The target is an SGNH hydrolase from Undibacterium.

Target sequence: MKFSYWPELLAAPLYPLLAWQGRRTRAATPRLPEASDQPHGLWSHASRPVDNLRVLGIGESPVAGVGVANYQEAITAQMAKALADKLDTAVEWQALGQNGARLSWARQALPVFRHAQGHDSPAWDVILLAFGVNDTTSFCPANSYRAELQSLLDELQLMLKTTGLIVLAGVPPMQVFPALPAPLRQVLGMKAHALDQINREMAMSRARVLHLPFTANLQDARLMAEDGYHPSALGVSIWAEELAKTFLQNRQEK

Starting minibinder sequence: DDEDEEFLEKVLEAAESGDEDSPYASPGVRTAASYVEEFRENGNDEIVRVLARVFRTVAKLAENPSPETEEKAEKLYEKLAKLLKKLEEEEEE

Here is the predicted structure of the unmutated complex.
Amino acid sequence: MKFSYWPELLAAPLYPLLAWQGRRTRAATPRLPEASDQPHGLWSHASRPVDNLRVLGIGESPVAGVGVANYQEAITAQMAKALADKLDTAVEWQALGQNGARLSWARQALPVFRHAQGHDSPAWDVILLAFGVNDTTSFCPANSYRAELQSLLDELQLMLKTTGLIVLAGVPPMQVFPALPAPLRQVLGMKAHALDQINREMAMSRARVLHLPFTANLQDARLMAEDGYHPSALGVSIWAEELAKTFLQNRQEK
Amino acid sequence: DDEDEEFLEKVLEAAESGDEDSPYASPGVRTAASYVEEFRENGNDEIVRVLARVFRTVAKLAENPSPETEEKAEKLYEKLAKLLKKLEEEEEE
């Protein structure tokens, strides 16, 4: 049984900053709401599509539409839109997200979601899994994150169509988030990287699981929402394009 | 140096006491305290010294923010991370 030194040793010196900065950050940072419209939809390029691709997005604030005006501008719908455009086909999408969610939330939420979908719910072509930021800020132990991710992936792979893929979105490089002050941003950046290495390792060890490391330049202010923490609509659009491209490239190889 | 280690001992005492007014009274700091004990038992004195310096420097930063103290804390965290990574690699091999 292996326990990482990182979370407690890196976090412990920060506690006076967390106490002090928690009060200041709360006062200075805009609180952005989740989207309030329908967390599902359909992108169509023809009046009579033959087959629909089906995209399920599961994740934290960006999947819940924080930082954008509605679910259609959020990451799940935008990935589905990018796929619809590239394949010239209809793509339906469903978002299952919550602001502040960690992997442990997804493990609890998924059975409820599946039950509500019913016995004959169609399988998915793409499952986007977008977590890590809240697991980072909560200093989730690496072994706990790994166990939660493994259990979640075991269930999600049962929900895939034969040719379907799970895409693990990379944990973003939190050291460059405008909202985070030094040295907190450096510590969270190291933790985020460690959790994202777990995502990479899990994808390498599993058939039909892909990892897309985060490559966008988050220092470009246009890619961040006004809170300097969540992606803007432009940031989401660029991120969705990369996710769709990665899926299509690996769909042929898998 | 001596002041850094003395400060670390005060932090560890605060974590054990459960003083709700202390920013260090938390389960996370108590867990870090057990790692400090392990480092000392295993002869990892440089990690303990750097960690003590990090604790004291970040406390100074929290009380009186300054670019100089911020840069010092950042460099100390980089050094601590390198030492922990080296130790982790040695234990895996």

All structures and binding effects here are computed estimates that only experiments could confirm.

## Mutant 1

Y35F/E70S/A81G scored below the starting design. Binder Y35 had rested against target Y5 and L9, binder E70 against target A182, and binder A81 had grazed target W6 and M190. The mutant could not be placed reliably on the target, so no new contacts explained the drop.

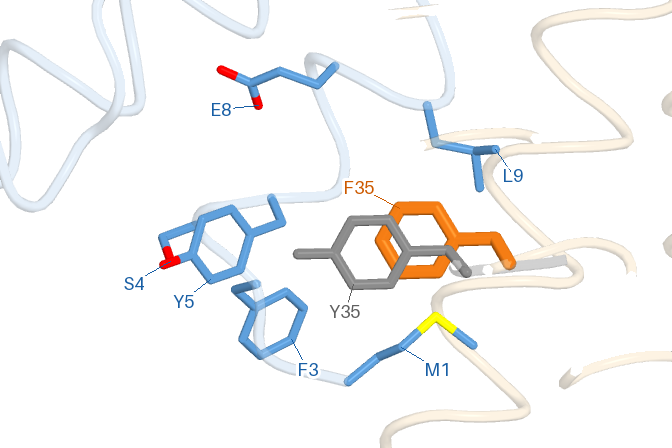
Y35F near target Y5, E8 and L9, with the old side chain gray, the new one orange and target residues blue. The close-ups each come from a single predicted structure, whose polar contacts are dashed; the discussion ignores those that don't recur across predictions.

## Mutant 2

With E70Y/L84M/K85R, computed binding went down. In the binder's fourth helix, E70 had met target A182, L84 target W6 and L9, and K85 just the edge of W6. Again the modelled complex was too uncertain to interpret, and no single substitution could be blamed.

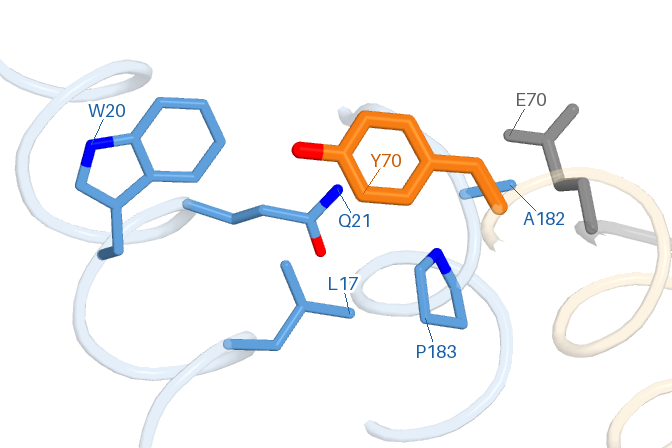
E70Y with target W20, Q21, A182 and P183.

## Mutant 3

L80M was predicted to be strongly beneficial and became the running best. Leucine, in the binder's fourth helix, had only brushed target L10, whereas methionine settled against L10, P13 and L14. Its longer, flexible side chain probably filled this nonpolar patch better, outweighing a lost hydrogen bond between binder E88 and target W6.

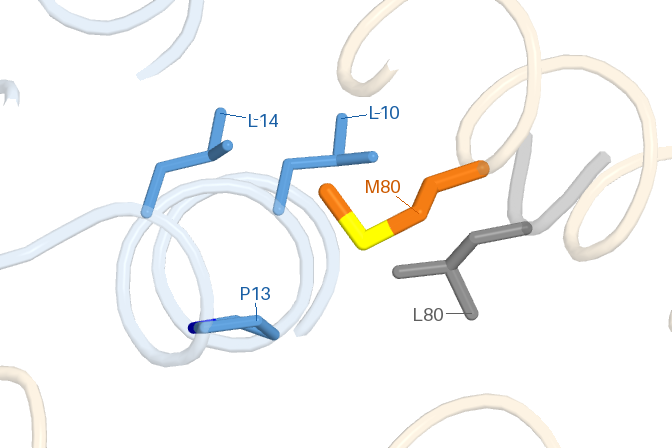
L80M with target L10, P13 and L14, the old binder overlaid on the new pose.

## Mutant 4

Adding L51F made the modelled interaction much stronger, and it was carried forward. From the binder's third helix, leucine had scarcely reached target L9 and P13, but phenylalanine lay against both. The broad ring likely closed a gap, burying more hydrophobic surface.

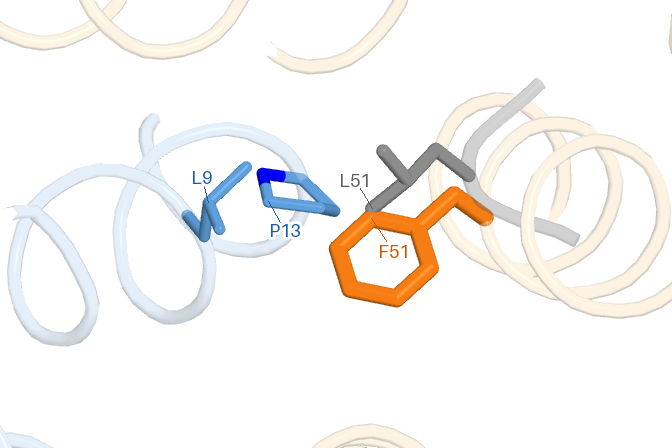
L51F with target L9 and P13.

## Mutant 5

A32F/L84Y/E88D ranked far worse than the running best. Binder F32 added target A12 to alanine's contact with L9. Binder Y84 traded target W6 for F3, kept L9 and L10, and hydrogen-bonded to the L9 backbone. Binder D88 met target M1 and F3 instead of F3 and W6. Binder F39 also lost target L9. Crowding around L9 or reduced coverage of W6 may have hurt, but this mutant could not separate them.

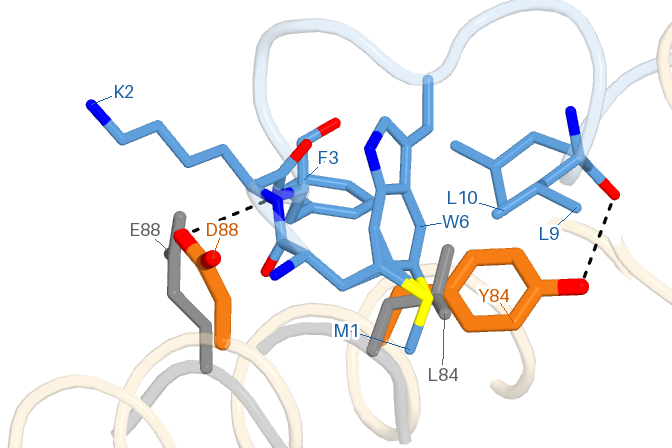
L84Y/E88D with target M1, F3, W6, L9 and L10.

## Mutant 6

T31R sent computed binding sharply down. Threonine, in the binder's second helix, had sat against target E8. Arginine formed a salt bridge with E8, hydrogen-bonded to the target's F139 backbone and reached P141. These attractive-looking contacts did not explain the result, though immobilizing a long side chain and stripping water from charges can cost more than such bonds repay.

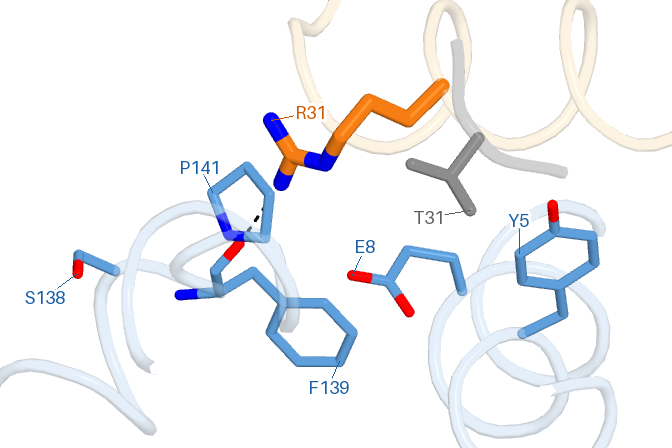
T31R with target E8, F139 and P141.

## Mutant 7

S66T was predicted to be neutral and was not kept. Serine and threonine alike only skimmed target W20 from a binder loop, so the extra methyl group apparently found little to bury.

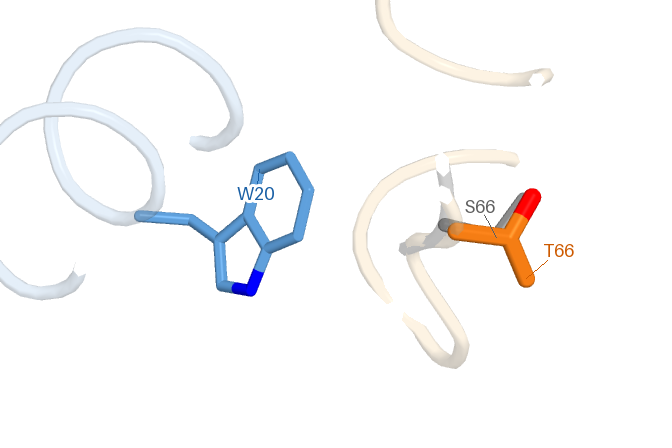
S66T with target W20.

## Mutant 8

V29M/Y35L/A73I scored far below the running best. Binder V29 had contacted target A12, binder Y35 target Y5 and L9, and binder A73 target P183. No trustworthy binding arrangement emerged. The larger side chains at 29 and 73 might not have fitted, but the cause remained unresolved.

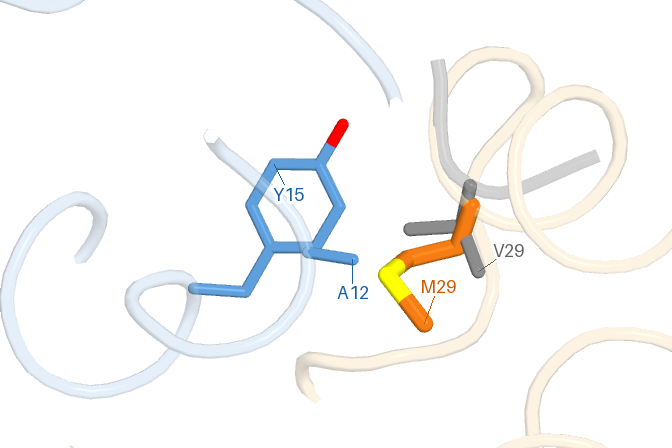
V29M with target A12 and Y15.

## Mutant 9

E74L left computed binding about level, so the running best stood. Glutamate, in the binder's fourth helix, had touched target A182 and hydrogen-bonded to Q186. Leucine kept A182 and exchanged that bond for nonpolar contact with P183, plausibly an even trade.

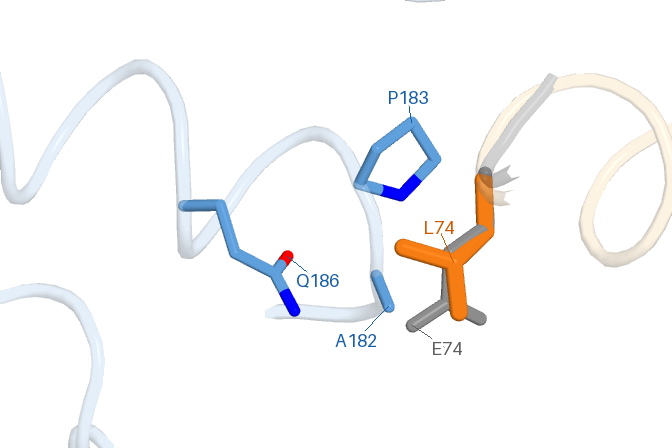
E74L with target A182, P183 and Q186.

## Mutant 10

A32G/Y35R/T69A ranked better, and all three substitutions joined the running best. Binder position 32 went from resting on target L9 to lightly touching E8, L9 and A12. Binder R35 kept tyrosine's contact with target Y5 but gave up L9, while binder A69 drew back from target L17, which threonine had pressed against. Thinner contacts did not readily explain the gain. Relief of crowding was possible, but no substitution could be credited individually.

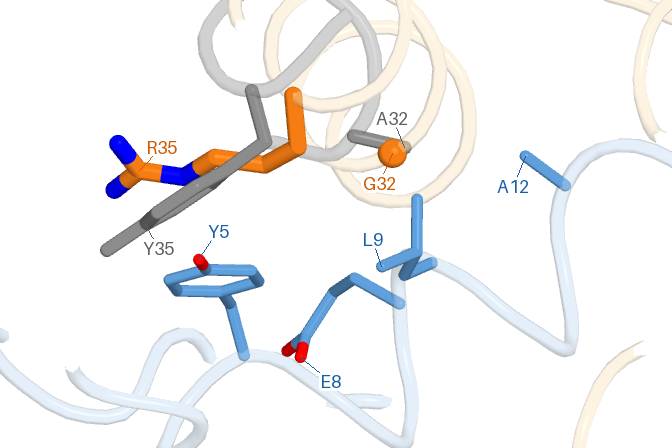
A32G/Y35R with target Y5, E8, L9 and A12.

## Mutant 11

E74L, tried on the updated running best, ranked about the same and was set aside. Binder L74 again replaced the hydrogen bond to target Q186 with contact to P183, while retaining A182. The repeat suggested that this bond was replaceable.

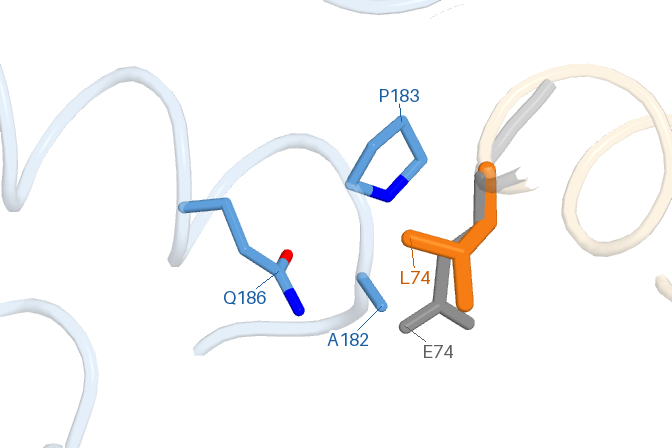
E74L on the updated binder, with target A182, P183 and Q186.

## Mutant 12

The substitution P23I was predicted to be strongly deleterious. In a binder loop, isoleucine engaged target Y15 more fully than proline had, but the binder shifted on the target. Binder Y24 slid from target P16 to A12, binder V29 from target Y15 to E8, and binder T31 from target E8 to Y5. Proline restricts the backbone and may have held the loop in a favorable shape.

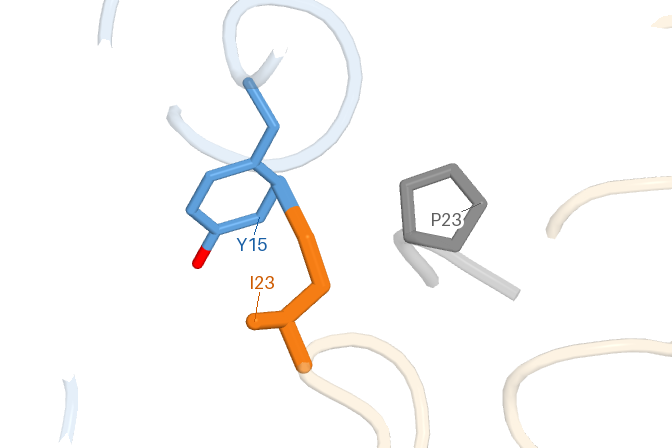
P23I with target Y15, the old binder overlaid on the new pose.

## Mutant 13

With Y77M, the modelled interaction got much weaker. From the binder's fourth helix, tyrosine had spanned two target segments, one carrying L10 and L14, the other P183, Q186 and V187. Methionine retained only L10 and L14. Farther away, binder Y24 moved from target P16 to A12 and P13, binder V29 from target Y15 to E8, and binder T31 lost E8. The broad, rigid tyrosine seemed to anchor the whole arrangement.

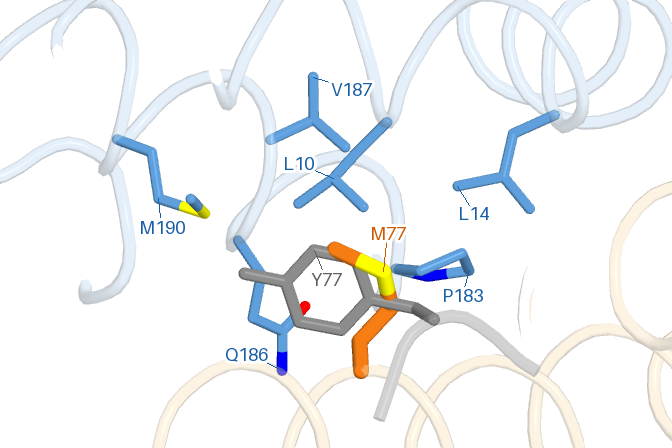
Y77M with target L10, L14, P183, Q186 and V187.

## Mutant 14

Computed binding fell steeply with V54F. Valine, in the binder's third helix, had nestled against target P13, and the mutant yielded no dependable model of the complex. Unlike the loosely fitting leucine at binder position 51, valine was already in close contact, so there was probably no room for a ring.

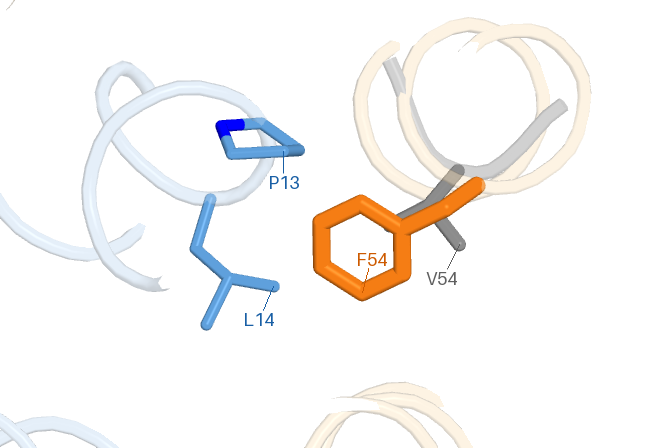
V54F with target P13 and L14, the mutant overlaid on the earlier design's pose.

## Mutant 15

E88D scored level with the running best and was not adopted. Glutamate, late in the binder's fourth helix, had leaned on target F3 and W6. The shorter aspartate only grazed M1, K2 and W6, while binder T31 picked up target Y5. This tolerance suggested that mutant 5 had suffered mainly from A32F, L84Y or both, although the background differed.

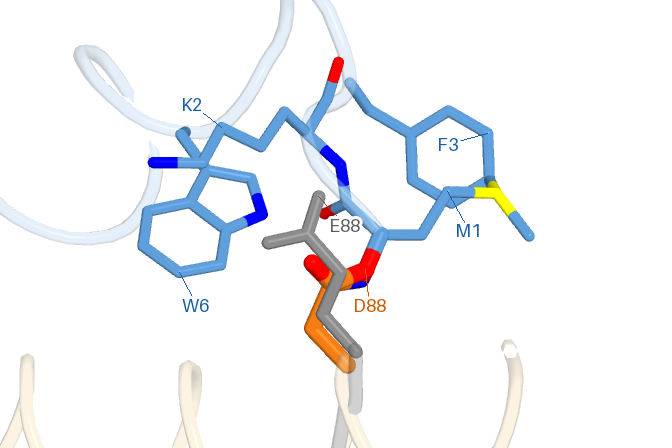
E88D with target M1, K2, F3 and W6.

## What the predictions favor

The best design overall was mutant 10, carrying A32G/Y35R/L51F/T69A/L80M. It ranked far better than the start, with a confidently predicted interface.

Final sequence: DDEDEEFLEKVLEAAESGDEDSPYASPGVRTGASRVEEFRENGNDEIVRVFARVFRTVAKLAENPSPEAEEKAEKLYEKMAKLLKKLEEEEEE

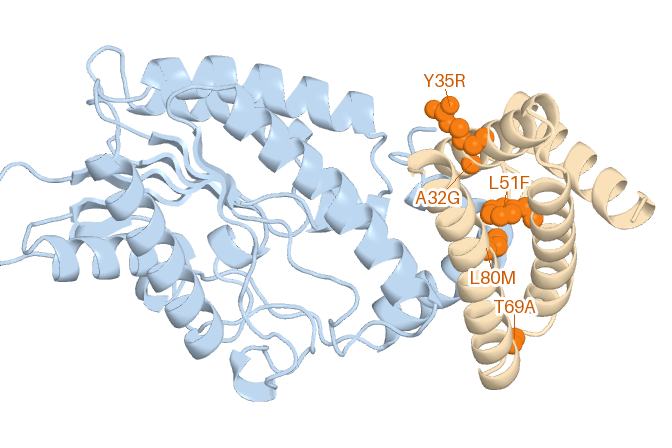
The final complex, with the target pale blue, the binder pale orange and side chains that differ from the start as orange spheres.

The predictions favored closely fitted hydrophobic side chains along the target's helical L9, L10, P13 and L14 surface. The clearest binder preferences were aromatic F51 against L9 and P13, flexible M80 across L10, P13 and L14, compact V54 on P13, and tyrosine at 77 bridging to target P183, Q186 and V187. Binder F55, V58 and L84 completed this patch, though none was tested alone. At the margins, the predictions favored keeping binder P23 and the small T31, and tolerated the changes tried at 66, 74 and 88. Binder G32, R35 and A69 were supported only as a set.

The changes to avoid were adding bulk at binder 54, replacing the ring at 77 with methionine, swapping the loop proline for isoleucine, and reaching for target E8 with arginine at 31. Computed binding gained most where a loose nonpolar contact was filled, while extra polar bonds were no guarantee of improvement.